A surface rich in methionine and phenylalanine, interspersed with charged side chains, poses two chemical problems at once. A binder has to cover the greasy groups with side chains of matching shape, and it has to offer partners to the charges it brings out of water. Here that surface belonged to a bacterial RNA methyltransferase, and the binder was a nanobody. All structures came from modelling the two proteins together, so every outcome is a prediction and none a measurement.

Target sequence, possibly a single domain: MAYAENDGQRIRDALGDRDDVEEKGMFGGLCFMVRGHMAVGLTAAELMVRVGPDAWEAALAEPFARQMDFTGKSMKGFVYVDPAGWSAKKDLAKWVACGVAHAEKLADED

Starting nanobody: QVQLVESGGGLVQPGRSLRLSCAASGYDISGLLAAWYRQAPGKQRELVASILDEGTTNYADSVKGRFTISRDNGKNTVYLQMNSLKPEDTAVYYCNVLLGDYWGQGTQVTVSS

Backbone model:
Amino acid sequence: MAYAENDGQRIRDALGDRDDVEEKGMFGGLCFMVRGHMAVGLTAAELMVRVGPDAWEAALAEPFARQMDFTGKSMKGFVYVDPAGWSAKKDLAKWVACGVAHAEKLADED
Amino acid sequence: QVQLVESGGGLVQPGRSLRLSCAASGYDISGLLAAWYRQAPGKQRELVASILDEGTTNYADSVKGRFTISRDNGKNTVYLQMNSLKPEDTAVYYCNVLLGDYWGQGTQVTVSS
Repeated sequence: MAYAENDGQRIRDALGDRDDVEEKGMFGGLCFMVRGHMAVGLTAAELMVRVGPDAWEAALAEPFARQMDFTGKSMKGFVYVDPAGWSAKKDLAKWVACGVAHAEKLADED
Repeated sequence: QVQLVESGGGLVQPGRSLRLSCAASGYDISGLLAAWYRQAPGKQRELVASILDEGTTNYADSVKGRFTISRDNGKNTVYLQMNSLKPEDTAVYYCNVLLGDYWGQGTQVTVSS
């Protein structure tokens, strides 16, 4: 199932007017790259957020967040957030900011 | 058109090595999570190894210490070095990237004494 176009636009709006964002639409999903690193992704049913290993436990404690299971194995540093967890604009902005922050940290280590 | 093309498979004796390649075309896979999977006859596809953009790797327990995943973003290619091959490694090997629901033809690896 492909992602909803409106959900993609909501993420673009939350990212704002940045010149370091690239969208990679592929395989029924959409991934927002910040300075060359995965930050936030979108599937038909979930928001994927790369929060990083240090923030992972805290992110999983948030309502509607769960481990990202990629073919039967949990991906440390990544979470899925069910739609209820980002239906409000402020909640989406929070998750997007988390993914952006980690991607920026990775880029600073380049 | 996006393509992921696996190569490097073959028939080898136990204890030998193979190096698999996954060449991406029509799409730049740099920065994405890349992974190798395998599927033996009658079994479900299983994760073998994964590599993040910053180099963090993960391996199935059954291949840890024997297989090494790597990537060359300049060539838009992901590799799997398979050492100390066992008959249990016999499978079709596929590469994939994060959020991907695209699977190529795969490359057959057969380990037989």

Residues are numbered sequentially along each chain, without an antibody numbering scheme. Each variant was made from, and compared with, the best design up to that point, called the parent.

The first variant was G100I, in CDR3, where glycine only grazed the target's F27. The modelled interaction got stronger. I100 packed against target M26, and the neighbouring L99 gained a backbone hydrogen bond with target G28, although the binder's V97 and Y102 each lost a contact. Isoleucine probably helped by adding hydrophobic surface and restraining a flexible loop. This variant became the parent.

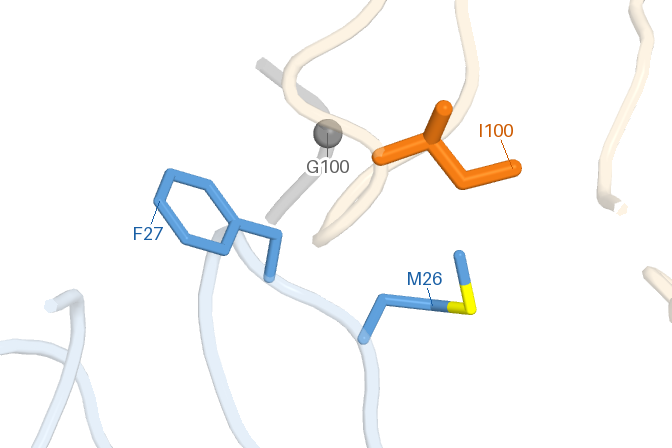
G100I beside target M26 and F27, with the old side chain gray, the new one orange and target residues blue. Here and below, any dashes link polar atoms that lie close in one sampled model; some don't hold up in repeat predictions, and the text doesn't count them.

S30T altered a CDR1 serine that lay lightly against target K24 and M33. The predicted effect was neutral, and the parent stayed. T30 hydrogen-bonded to K24 through its backbone, but the added methyl group apparently had little to contribute.

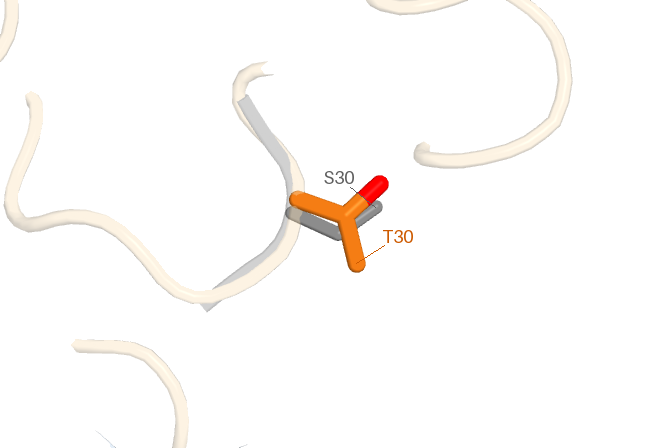
Close-up of S30T, with no target residue near enough to draw.

Y27W+L99H+D101F changed both CDR1 and CDR3. Y27 had rested on target K24 and M26 and hydrogen-bonded to the G25 backbone. L99 had lain against target M26, G29, L30 and C31, and D101 against F27. The result was a large predicted loss. The pose shifted, W27 lacked the hydrogen bond, H99 moved to target F70, and F101 met M26, G29 and T43. Dislodging residue 99 may have been costly, but the mutations could not be judged separately.

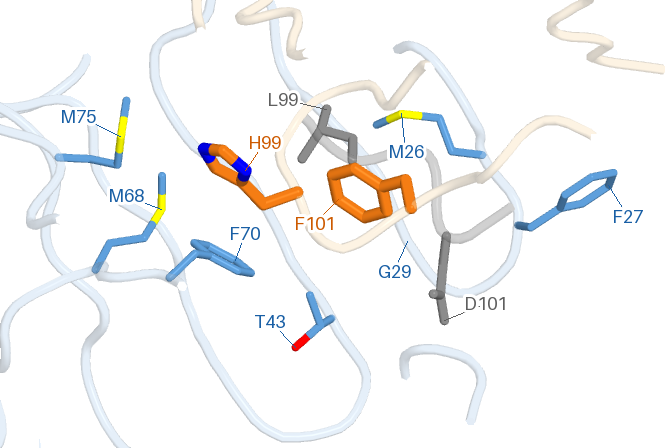
L99H and D101F among target M26, F27, G29, T43 and F70.

D28S+D53T+L99S replaced the same leucine and two aspartates. D28 had formed a salt bridge with target K24, while D53 had paired with target R50 and hydrogen-bonded to H37. The combination was predicted to destabilize the complex severely, and no reliable pose emerged. Removing charge pairs and a hydrophobic side chain together plausibly left too little to position the binder.

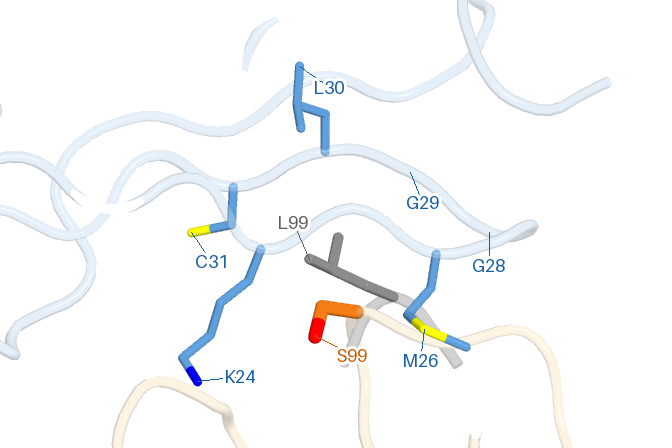
L99S, laid onto the parent's pose, near target M26, G28, L30 and C31.

In G31A+S50D+L99W, the substitution at L99 came with changes to G31, which brushed target M33, G36 and M38, and S50, which brushed T71. The modelled interaction got much weaker. The nanobody docked differently, with D50 at target F27 and G28, and W99 on M48, F70 and M75. Tryptophan's bulk or the new charge may have disfavored the original arrangement.

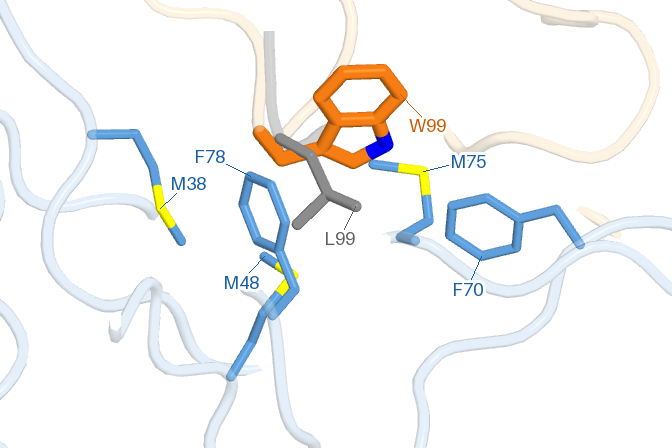
L99W with target M38, M48, F70, M75 and F78.

Y27L+G31D+D101T took away the tyrosine on target K24 and M26, the glycine near M33 and M38, and the aspartate on F27. The predicted effect was strongly negative. With no dependable pose, there were no contacts to explain it, though a carboxylate close to methionines would be expected to fit poorly.

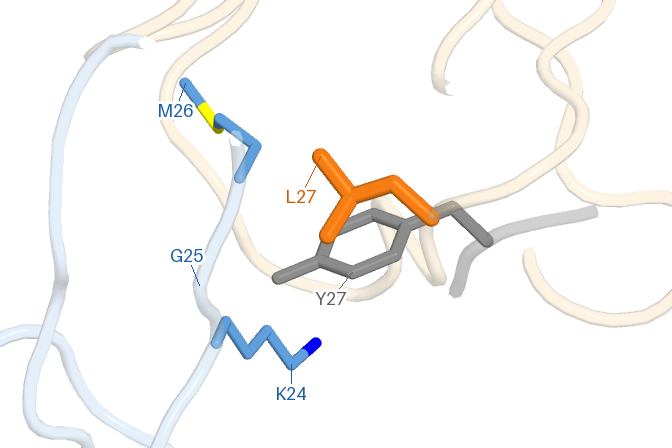
Y27L beside target K24, G25 and M26.

L98A+L99I+I100G rewrote the middle of CDR3, where L98 touched target M48 and F70, L99 lay along G28 to C31, and I100 covered M26. This gave a predicted loss. In a shifted pose, A98 met target M26, I99 moved to G41, L42, T43 and M48, and G100 only skimmed F27. The loop had shed hydrophobic bulk, including the isoleucine that helped earlier, which was a likely cause.

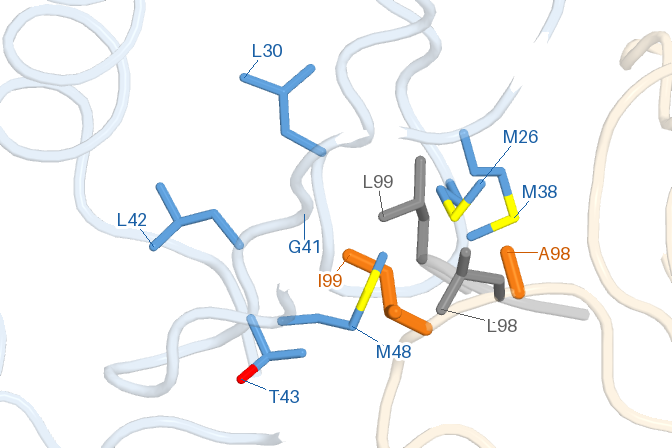
L99I and L98A among target M26, G41, L42, T43 and M48.

N58D changed a CDR2 asparagine that had only marginal contact with target K73 in the parent. It was predicted to stabilize the complex. D58 packed against K73 and formed a salt bridge with it. Aspartate has nearly the shape of asparagine, so the benefit most likely came from its charge. The mutation was carried forward.

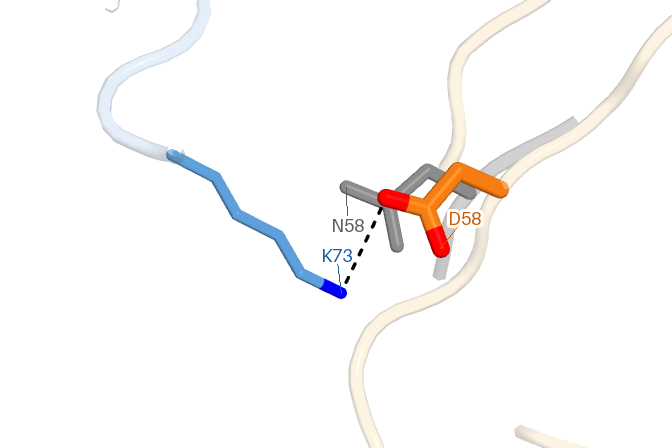
N58D next to target K73.

S30G removed the serine side chain that skirted target K24 and M33. The modelled interaction was essentially unchanged, so the parent was kept. Like threonine, glycine made a backbone hydrogen bond to K24, suggesting that the side chain mattered little here.

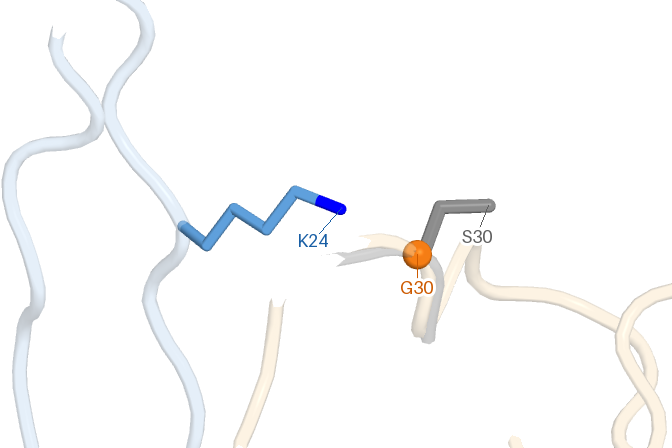
S30G next to target K24.

D28V+G31L+D58E altered the aspartates paired with target K24 and K73, along with the glycine near M33 and M38. A large loss was predicted, and the model settled on no clear pose. Valine cannot form a salt bridge, leucine may have crowded the interface, and glutamate holds its charge farther out. Any of these could have contributed.

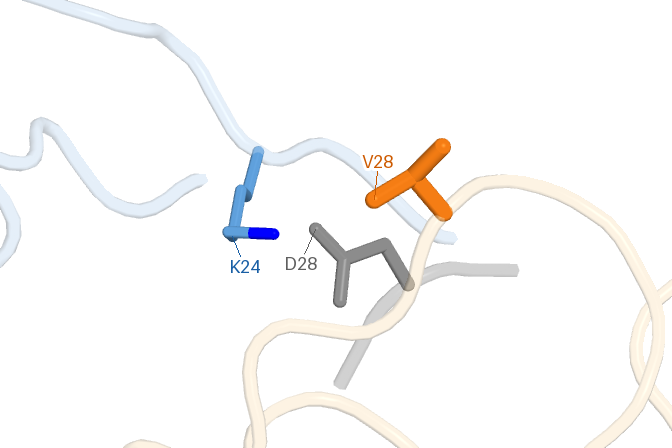
D28V, laid onto the parent's pose, beside target K24.

L32V shortened a CDR1 leucine that sat on target K24 and M33. The modelled interaction weakened sharply. V32 touched M33 and M38 but no longer reached K24, and the adjacent L33 lost target F70. Valine is hydrophobic too, so the likely problem was shape: it is shorter and branches closer to the backbone.

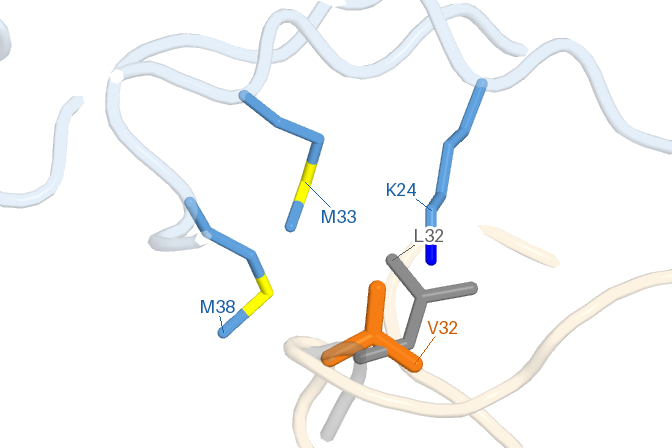
L32V with target K24, M33 and M38.

S30N+L99F+Y102K combined changes at the lightly engaged S30, at L99, which now touched target K24, M26 and G28 to C31, and at Y102, which had no lasting contact. The predicted effect was positive, and all three mutations entered the parent. F99 kept the backbone bond with target G28 and extended to G41, T43 and M48. N30 made the familiar backbone bond to K24, while K102 found no stable partner. Fuller packing by the phenyl ring was the most plausible explanation, although it was never tested alone.

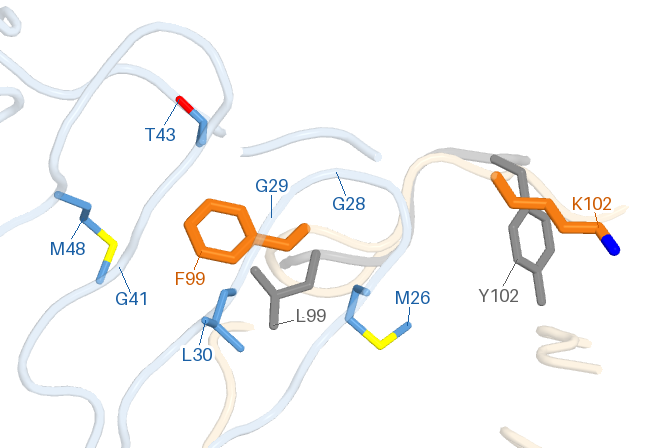
L99F and Y102K, with target G28, G29, L30, G41, T43 and M48.

D53N+D58E+F99K replaced that phenylalanine, the aspartate at target H37 and R50, and the aspartate at K73. Together they were predicted to destabilize the complex greatly, leaving no trustworthy pose. Neutralizing a salt bridge partner while placing lysine in a largely nonpolar patch offered a reasonable explanation.

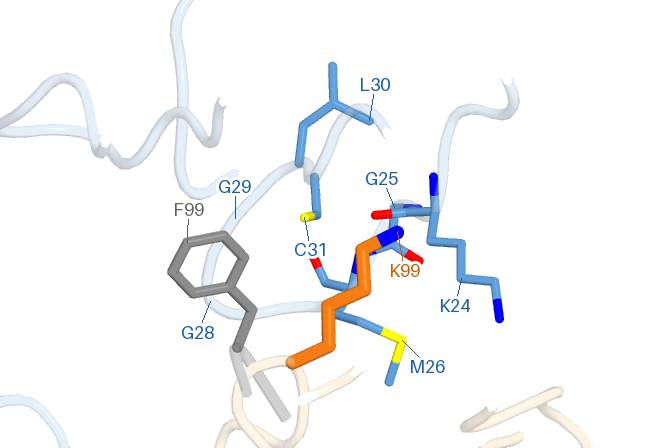
F99K, laid onto the parent's pose, near target M26, G28, L30 and C31.

L32F+S50K+F99P changed L32, then on target K24, C31 and M33, together with S50 near T71 and F99 in its patch between G28 and M48. The predicted loss was large, again without a well-defined pose. Proline lacks both the aromatic ring and a backbone NH, but the other two mutations could also have been responsible.

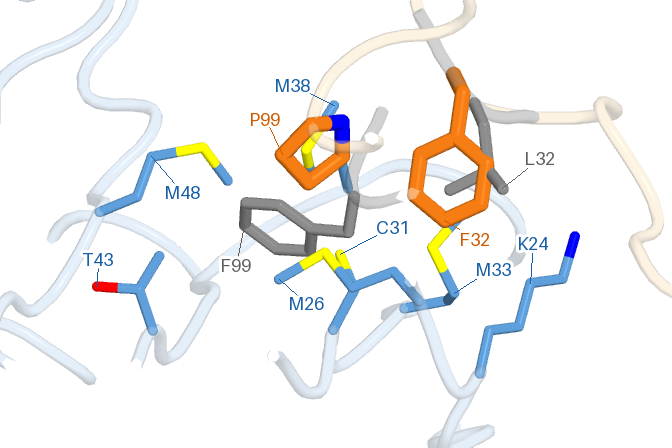
F99P and L32F among target K24, M26, C31, M33, T43 and M48.

A34L+L52D+L98I involved one residue from each CDR. A34 had no consistent contact, L52 packed on target F78, and L98 on M48 and F70. The outcome was a predicted gain, and this variant became the parent. The pose shifted, bringing I98 onto target M68 and M75, L32 onto M26, and L33 onto F78. Neither L34 nor D52 held a steady contact. Repacking may have helped, but the contacts did not clearly account for the gain.

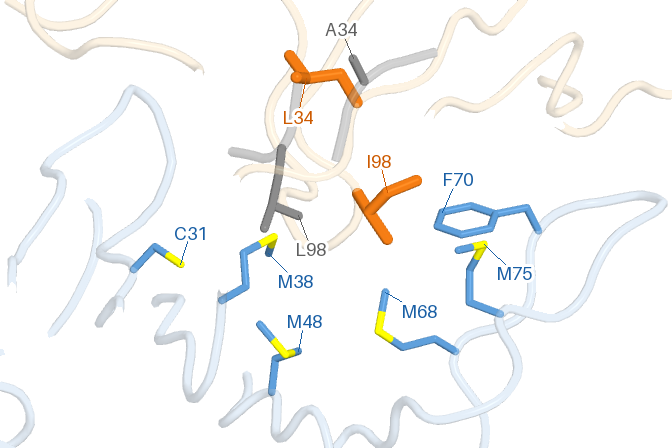
L98I and A34L, with target M38, M48, M68, F70 and M75.

L32F was then tried alone, replacing a leucine now nestled among target K24, M26, M33 and M38. The predicted effect was strongly negative. F32 kept those neighbours and added C31, but the binder's D28 lost its backbone hydrogen bond to K24. The ring may have nudged CDR1 out of place. Together with the valine result, this suggested a space closely fitted to leucine, where extra contact need not mean better packing.

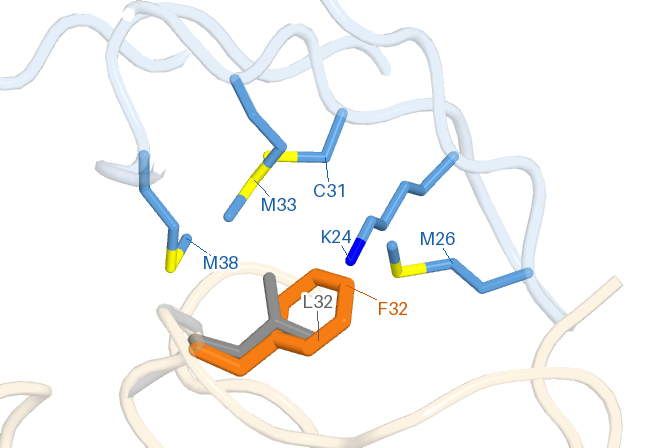
L32F with target K24, M26, C31, M33 and M38.

The best design overall carried S30N+A34L+L52D+N58D+L98I+L99F+G100I+Y102K. Its modelled interaction was far stronger than that of the starting nanobody, and its interface was predicted with confidence.

Final nanobody: QVQLVESGGGLVQPGRSLRLSCAASGYDINGLLLAWYRQAPGKQRELVASIDDEGTTDYADSVKGRFTISRDNGKNTVYLQMNSLKPEDTAVYYCNVIFIDKWGQGTQVTVSS

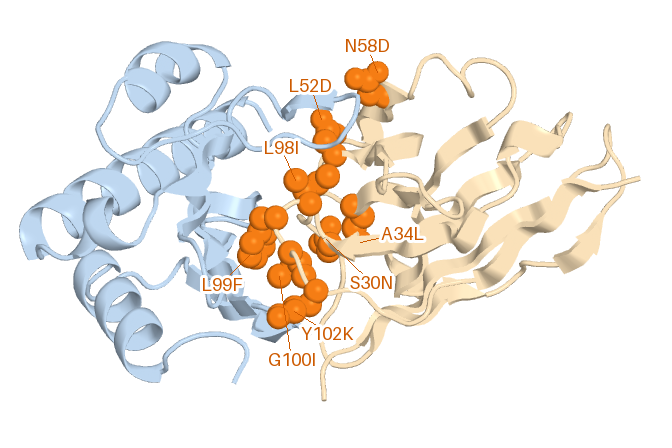
The whole final complex, with the target pale blue, the binder pale orange and side chains that differ from the start as orange spheres.

For this target, the predictions favored a hydrophobic centre with acidic residues around it. In the final model, the binder's I98 covered target M68 and M75, F99 lay among M26, C31, M38, M48 and Y80, and I100 rested on M26, G28 and G29. In CDR1, L32 and L33 extended that cover. Aspartates at binder positions 28, 53 and 58 paired with target K24, R50 and K73, respectively. Single mutations gave the clearest support for isoleucine at 100, aspartate at 58 and leucine at 32, while position 30 tolerated several small residues.

The predictions argued against shrinking or enlarging L32. Less directly, since the evidence came from combined mutations, they disfavored removing the charges at 28 or 53, replacing Y27 or G31, and putting a polar residue, proline or tryptophan at 99.